The target was the FAD assembly factor SdhE from Pseudomonadota.

Target sequence: MANFDESLEIARKRLLFRSWHRGTREMDLLLGRFAERNLQTFSRRQVELYEAMLEHSDSDLYDWMGGREEPPTVLDHDVMKLLINFKFIA

Starting nanobody (VHH), numbered sequentially along the chain: QVQLQESGGGLVQAGGSLRLSCAASGSISDIILMGWYRQAPGKQREFVAISGFISTRYAGSVKGRFTISRDNAKNTVYLQMNSLEPEDTAVYYCNVFTEDGDYWGQGTQVTVSA

Backbone model:
């Protein structure tokens, strides 16, 4: 049945915290809301992809989410597509 | 430090309802998540429900039967459990994840008889 994976839950909480604490209100709301809506349903692979995405600068993430820049091809995976297509409501 | 006080557990017949409460007190920083987990005898702890700033999530096995809610003024989270089944028998743990730490209650027993 649905077993508790303690290490995955800890990672989700860590990434949720990091998503809400980017350092500007705009990025906190953008990434924090995305993470809260999606992280609980992410597989371990998707959690790892999201963690790697958070290593990029907020400027890059903001440009990709807003459609001002295309993400590099190596980052064009399902989690990036979810981020770009996220319906943000301020 | 945050202290958690769970209540509302007990014995109920299948098909019945219970409402769990968990009140957080002490030096409470901003709360990021409040939630419920459970552990049946001989099994690992499992996720039941969480409530964040903008959303709630449920384990598939309880969706439609359980409802999580919060009273932010009282720093209290509730779990309304309807249509209870014997498989819901477990110790239910409150979890409060804050800016400063991750806190767990001592648990409250829920027993659902056939």
């Amino acid at each position: 049945m649905a077993n508790f994976d303690e290490s995955l839950e800890i990672a989700r909480k860590r990434l949720l915290f990091r998503s809400w604490h980017r350092g500007t209100r705009e990025m906190d709301l953008l990434l924090g809301r995305f993470a809260e809506r999606n992280l609980q349903t992410f597989s371990r692979r998707q959690v790892e992809l999201y963690e790697a995405m958070l290593e990029h600068s907020d400027s890059d993430l903001y440009d990709w989410m807003g459609g001002r820049e295309e993400p590099p091809t190596v980052l064009d995976h399902d989690v990036m597509k979810l981020l770009i297509n996220f319906k943000f409501i301020a | 430090q945050v202290q958690l006080q769970e209540s509302g557990g007990g014995l109920v017949q299948a098909g019945g309802s219970l409402r769990l409460s968990c009140a957080a007190s002490g030096s409470i920083s901003d709360i990021i998540l409040m939630g419920w987990y459970r552990q049946a005898p001989g099994k690992q702890r499992e996720f039941v429900a969480i409530s964040g700033f903008i959303s709630t999530r449920y384990a598939g096995s309880v969706k439609g039967r359980f409802t999580i809610s919060r009273d932010n003024a009282k720093n209290t989270v509730y779990l309304q459990m309807n249509s209870l089944e014997p498989e819901d028998t477990a110790v239910y743990y409150c979890n409060v994840f804050t800016e400063d730490g991750d806190y767990w209650g001592q648990g409250t027993q829920v027993t659902v008889s056939a």

All structures and effects on binding described here were predicted computationally, not measured.

Round 1 changed the nanobody's arginine 57 to phenylalanine and aspartate 102 to asparagine. Arg57, in CDR2, had hydrogen-bonded to the backbone of target Arg37 and rested against target Gln40, while Asp102, in CDR3, had formed a salt bridge with target Lys13. The pair was strongly disfavored by the calculation, and the starting design remained the template for further replacements. No reliable pose emerged. Losing either the hydrogen-bond donor or the negative charge could have been responsible.

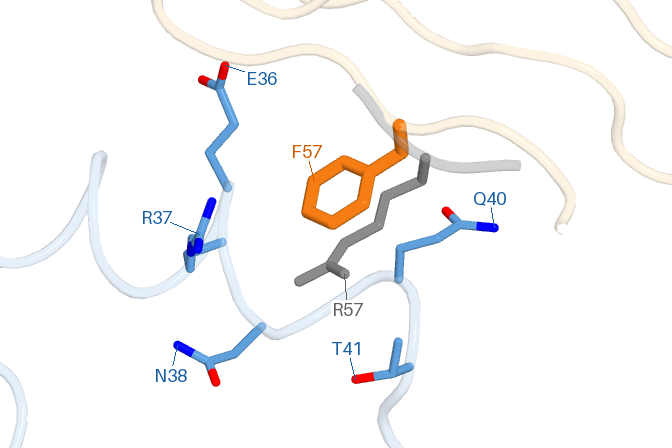
Arginine 57 to phenylalanine near target Glu36, Arg37, Asn38, Gln40 and Thr41, with the old side chain gray, the new one orange and target residues blue. Dashes in these pictures mark polar contacts in a single prediction; the description keeps to bonds found in a majority of the models.

Round 2 returned to the residue beside target Arg37 and Gln40, changing arginine 57 to lysine. Predicted affinity rose, and this variant became the template. Lys57 kept the backbone hydrogen bond and now lay against Arg37 instead of Gln40, while binder Glu99 lost its packing against target His21. The slimmer side chain may have fitted more easily while still serving as a donor.

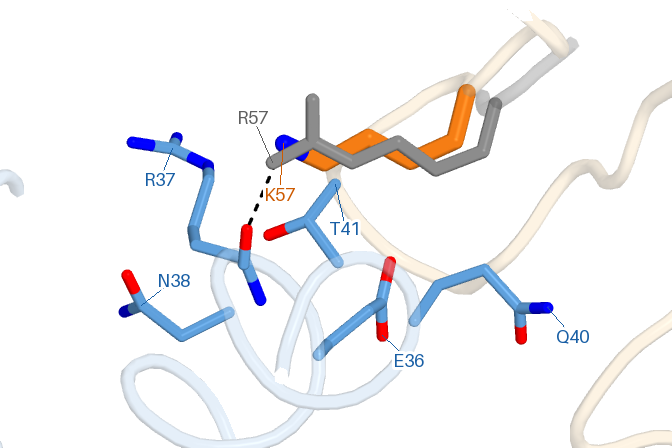
Arginine 57 to lysine, with target Glu36, Arg37, Asn38, Gln40 and Thr41.

In round 3, the replacement was serine 29 to leucine, at a CDR1 position with no consistent target contact. The calculation disfavored it, and it was dropped. Leucine also made no lasting contact, although binder Glu99 regained its packing against target His21. The contacts did not explain the decline.

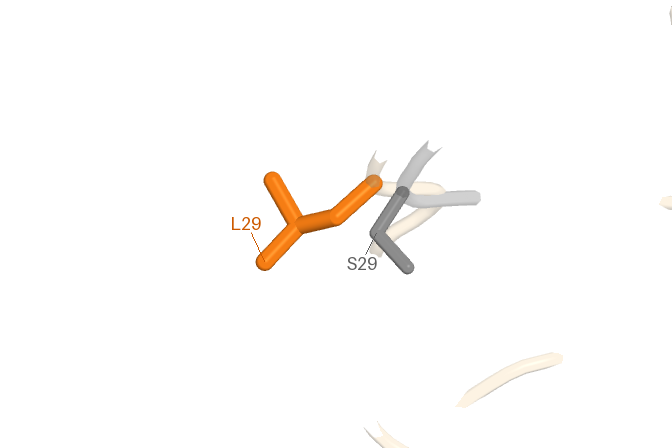
Serine 29 to leucine, with no target residue near enough to be drawn.

Round 4 combined isoleucine 32 to proline in CDR1 with threonine 98 to glycine in CDR3. Ile32 had rested on target Leu16, and Thr98 had lacked a stable contact. This combination was favored by the calculation and was carried forward. The nanobody shifted, placing Pro32 against target Leu16, Phe17, Trp20 and His21, with Gly98 grazing Phe17. Binder Ser29 now leaned on His21, the backbone of binder Asp30 hydrogen-bonded to the same histidine, and binder Leu33 reached target Lys13. Framework residues Tyr37 and Phe47 lost contacts with target Glu9 and Gln40, respectively. Proline's compact ring plausibly suited this largely aromatic patch, and glycine may have allowed a closer approach, but neither was tested alone.

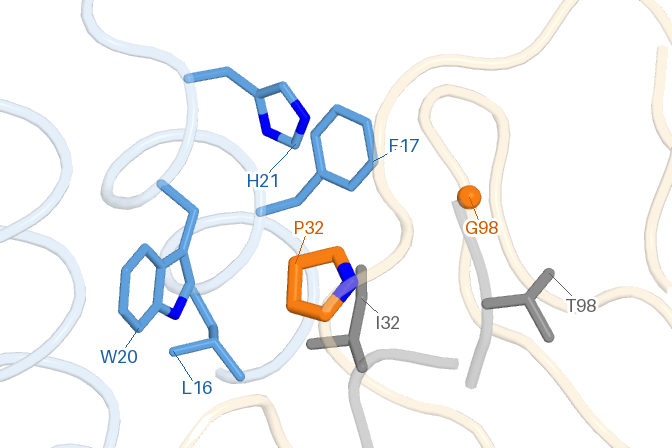
Isoleucine 32 to proline and threonine 98 to glycine, with target Leu16, Phe17, Trp20 and His21.

Round 5 introduced serine 29 to threonine and phenylalanine 97 to glycine. Ser29 had touched target His21, and the CDR3 residue Phe97 had lain across target Ile10, Lys13 and Arg14. Predicted affinity fell sharply, so the template was kept. Thr29 only brushed target Phe17 and His21, and Gly97 only brushed Lys13 and Phe17, although binder Asp102 gained packing against Lys13. An aromatic ring can cover the aliphatic parts of lysine and arginine, and its removal probably contributed, alongside any effect at position 29.

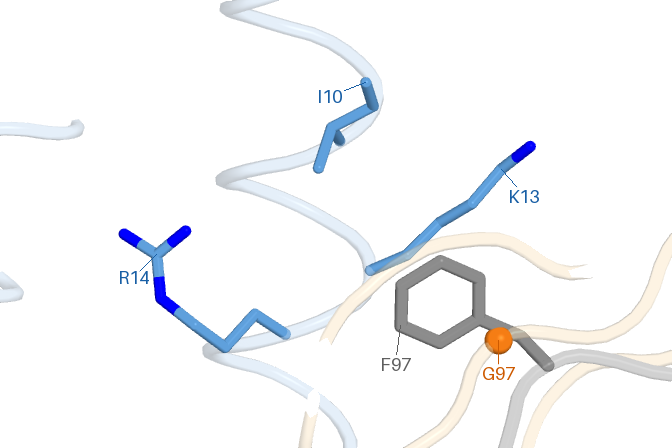
Phenylalanine 97 to glycine, with target Ile10, Lys13 and Arg14.

The replacements in round 6 were isoleucine 54 to leucine and aspartate 102 to glutamate. Ile54, in CDR2, had sat against target Arg33, Glu36 and Arg37, with a backbone hydrogen bond to Glu36, and Asp102 had paired with target Lys13. The calculation strongly disfavored the variant, which was discarded. Leu54 kept the hydrogen bond but exchanged Arg37 for target Trp20, while Glu102 kept the salt bridge and reached target Ile10. With so much preserved, the contacts offered no clear explanation, although side-chain branching or length may have mattered.

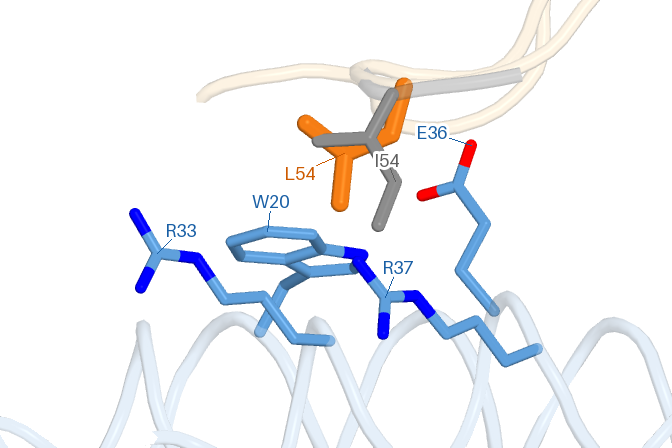
Isoleucine 54 to leucine, with target Trp20, Arg33, Glu36 and Arg37.

Round 7 changed serine 55 to alanine in CDR2. The serine had nestled against target Glu36, hydrogen-bonding to it through both backbone and side chain. A large fall in predicted affinity followed, and the serine was retained. Ala55 preserved only the backbone bond, and binder Ser29 lost contact with target His21. Because alanine is serine without its hydroxyl, the result suggested that this group was an important partner for the Glu36 carboxylate.

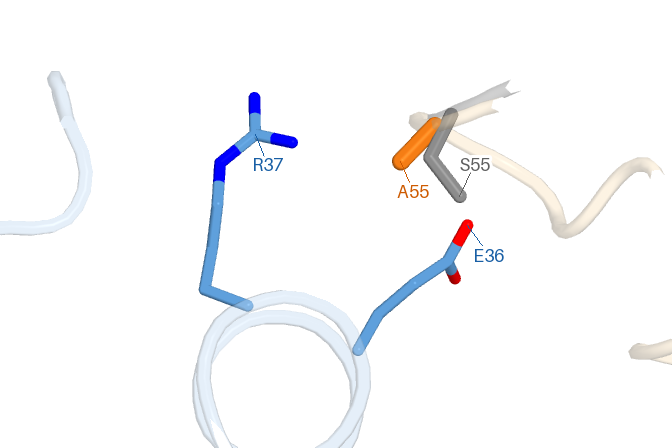
Serine 55 to alanine, with target Glu36 and Arg37.

Round 8 paired serine 29 to isoleucine with phenylalanine 53 to threonine. Ser29 had contacted target His21, while Phe53, in CDR2, had packed against target Trp20 and made a backbone hydrogen bond to target Glu36. Predicted affinity fell steeply, leaving the template unchanged. The complex could not be modelled with confidence. Threonine was probably too small to replace the aromatic contact, though extra bulk at position 29 may also have interfered.

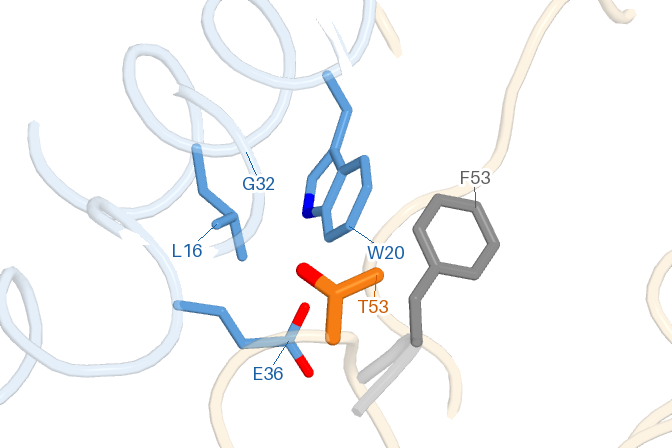
Phenylalanine 53 to threonine, overlaid on the template's pose, with target Leu16, Trp20, Gly32 and Glu36.

Round 9 made the single replacement phenylalanine 53 to arginine, again at the position facing target Trp20 and Glu36. It was heavily disfavored by the calculation and set aside. No dependable pose was found. Arginine can stack on tryptophan and pair with glutamate, but here a flexible, charged side chain apparently could not stand in for the phenyl ring.

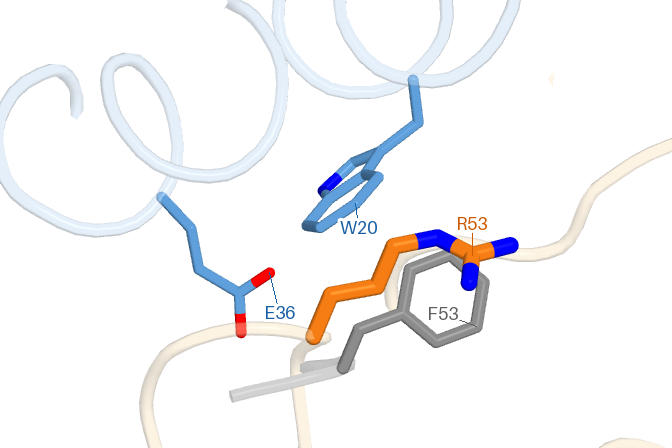
Arginine in place of phenylalanine 53, overlaid on the template's pose, with target Trp20 and Glu36.

Round 10 combined phenylalanine 53 to tryptophan with phenylalanine 97 to tryptophan. The former had lain on target Trp20, the latter on target Ile10, Lys13 and Arg14. Predicted affinity dropped markedly, and both phenylalanines stayed. The variant had no trustworthy pose. Since both positions remained aromatic, at least one site probably could not accommodate the larger indole ring.

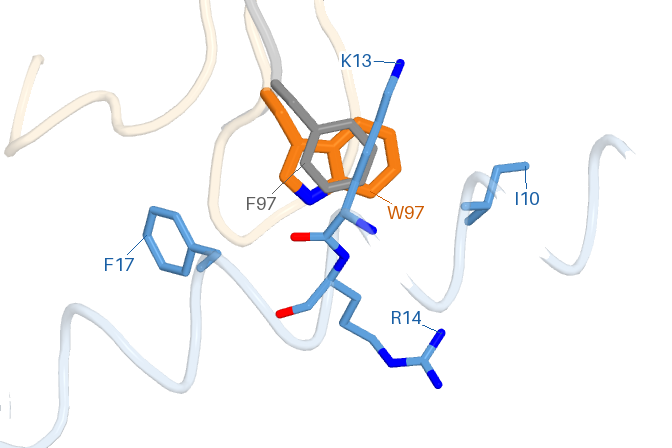
Phenylalanine 97 to tryptophan, with target Ile10, Lys13, Arg14 and Phe17.

In round 11, CDR3 received phenylalanine 97 to aspartate and glutamate 99 to tryptophan. Phe97 had covered target Ile10, Lys13 and Arg14, and Glu99 had rested against target Phe17. The pair was strongly disfavored by the calculation and was not kept. Its placement on the target was uncertain. Aspartate might have complemented the nearby positive charges, but it removed a broad nonpolar surface, while tryptophan added considerable bulk. Either could have caused the loss.

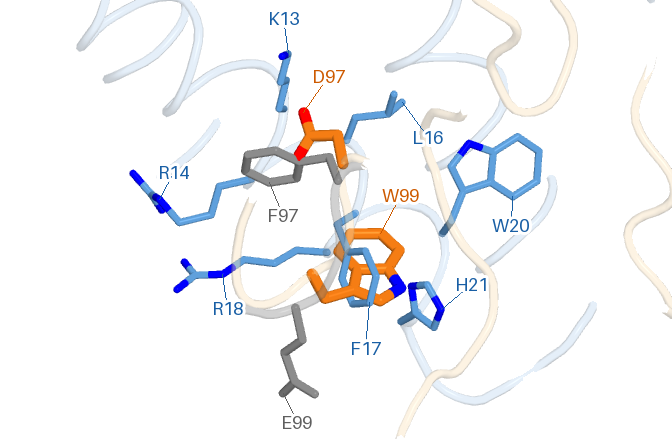
Phenylalanine 97 to aspartate and glutamate 99 to tryptophan, overlaid on the template's pose, with target Lys13, Arg14, Leu16, Phe17, Arg18, Trp20 and His21.

Round 12 changed leucine 33 to isoleucine, a CDR1 residue that had fitted against target Lys13 and Leu16. Predicted affinity fell substantially, and the template stood. No convincing pose was obtained. As the two residues are isomers, shape was the likely cause: branching closer to the backbone may have disturbed the loop or its fit against the target helix.

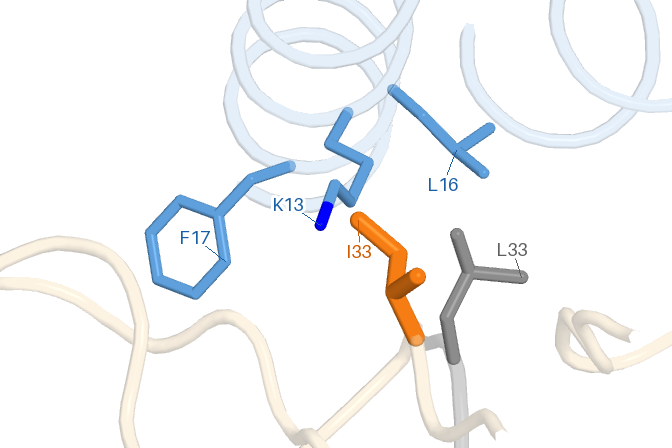
Leucine 33 to isoleucine, with target Lys13, Leu16 and Phe17.

Round 13 tested glycine 52 to asparagine, where the CDR2 glycine had only skimmed target Glu36. The calculation disfavored this by a wide margin, and glycine was kept. The binding arrangement could not be resolved. A side chain here may have crowded the target or distorted the adjoining binder residues 53 to 55, whose backbone engaged Glu36.

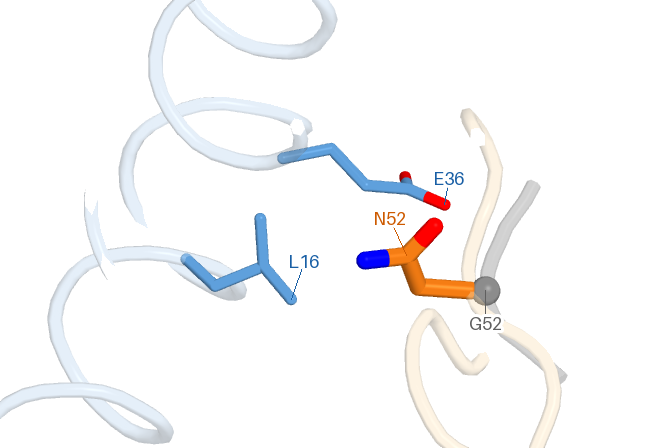
Glycine 52 to asparagine, overlaid on the template's pose, with target Leu16 and Glu36.

Round 14 brought together isoleucine 54 to arginine and glycine 98 to leucine. Ile54 had contacted target Arg33, Glu36 and Arg37, and Gly98 had lightly touched target Phe17. Predicted affinity was far lower, and neither replacement was adopted. The nanobody took a different pose, with Arg54 making a backbone hydrogen bond to target Glu26 and lying against target Tyr62, and Leu98 making a backbone hydrogen bond to Arg33. Repulsion from the target arginines, crowding near Phe17, or both may have displaced it.

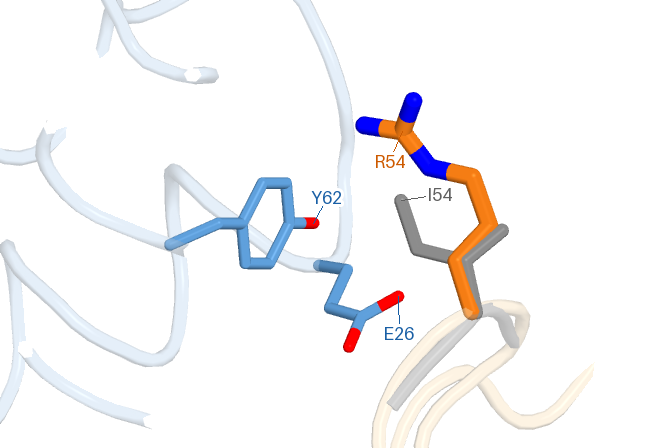
Isoleucine 54 to arginine, with the template overlaid on the new pose, beside target Glu26 and Tyr62.

Round 15 comprised serine 29 to glycine and glutamate 99 to glutamine, at positions that had touched target His21 and Phe17, respectively. The variant was strongly disfavored by the calculation, and the template carried on. It yielded no reliable complex. Glycine removed the side chain beside His21, and glutamine removed a negative charge near a basic target helix, but their effects could not be separated.

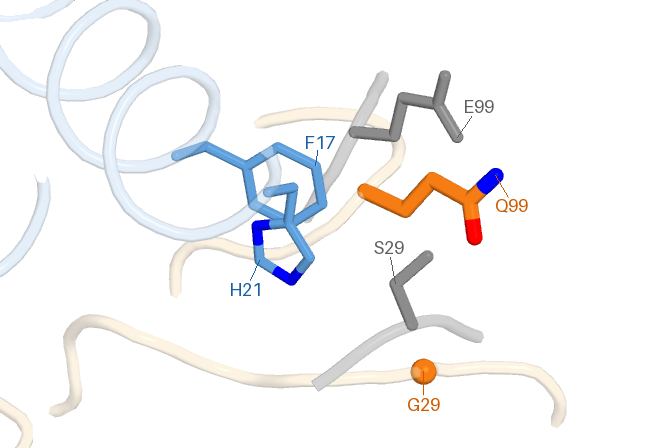
Glutamate 99 to glutamine and serine 29 to glycine, with target Phe17 and His21.

Round 16 changed aspartate 30 to glutamine in CDR1 and glycine 101 to arginine in CDR3. Asp30 had made a backbone hydrogen bond to target His21, whereas Gly101 had no persistent contact. Predicted affinity rose, and both replacements entered the template. Gln30 kept the backbone bond, and Arg101 made no regular contact with the target. The contacts therefore did not account for the gain, which may have reflected loop conformation or overall charge.

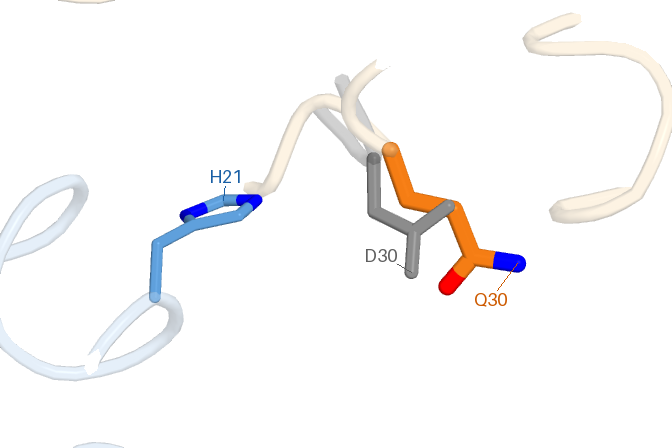
Aspartate 30 to glutamine, with target His21.

Round 17 examined glutamate 99 to leucine, at the position resting on target Phe17. Predicted affinity fell sharply, and glutamate was retained. No pose could be assigned with confidence. Although leucine might seem a natural partner for phenylalanine, this result, like the paired tryptophan and glutamine variants, was consistent with a role for the negative charge.

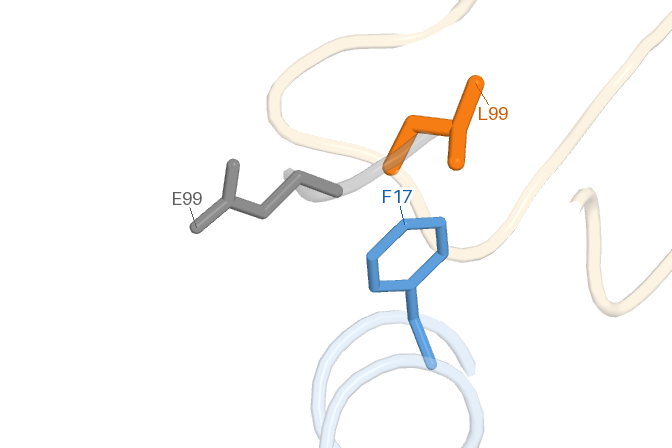
Glutamate 99 to leucine, overlaid on the template's pose, with target Phe17.

The best design overall came from round 16. It carried glutamine 30, proline 32, lysine 57, glycine 98 and arginine 101, had a confidently modelled interface, and was greatly favored by the calculation over the starting nanobody.

Final sequence: QVQLQESGGGLVQAGGSLRLSCAASGSISQIPLMGWYRQAPGKQREFVAISGFISTKYAGSVKGRFTISRDNAKNTVYLQMNSLEPEDTAVYYCNVFGEDRDYWGQGTQVTVSA

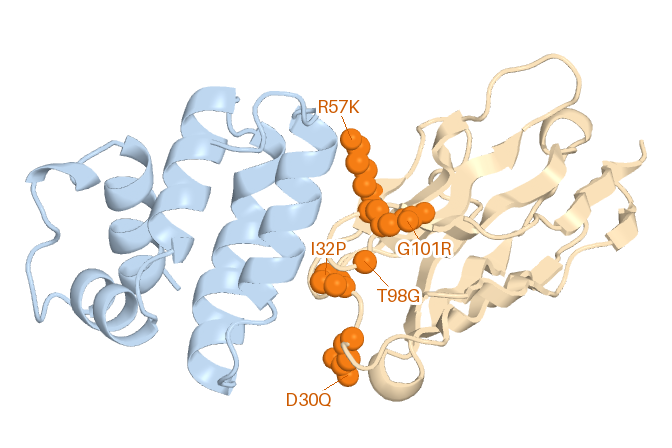
The final complex, with the target pale blue, the nanobody pale orange and side chains that differ from the start as orange spheres.

Taken together, the predictions favored a binder closely fitted to two helical stretches of SdhE and the loop residue His21. Along the stretch from target Ile10 to Trp20, they favored a compact proline at binder position 32, leucine at 33, and phenylalanines at 53, against Trp20, and at 97, over Ile10, Lys13 and Arg14. The favored designs also kept acidic residues in CDR3, with Glu99 beside target Phe17 and Asp102 paired with target Lys13. Target His21 was met by a small serine at binder position 29 and the backbone at 30. On the other stretch, target Glu36 was held by the backbone of binder residues 53 to 55 and the Ser55 hydroxyl, with binder Ile54 lying against target Arg33 and Arg37. Lysine was preferred to arginine at binder position 57, although it was not part of the final interface.

The clearest changes to avoid, each disfavored alone, were removing the hydroxyl at binder position 55, placing arginine at 53, isoleucine at 33 or leucine at 29 or 99, and replacing Gly52 with asparagine. Evidence for the side chains at 32, 54, 97, 98 and 102 came only from paired replacements and was less certain. Overall, the predictions favored precise shape and preserved polar partners over added bulk or hydrophobicity.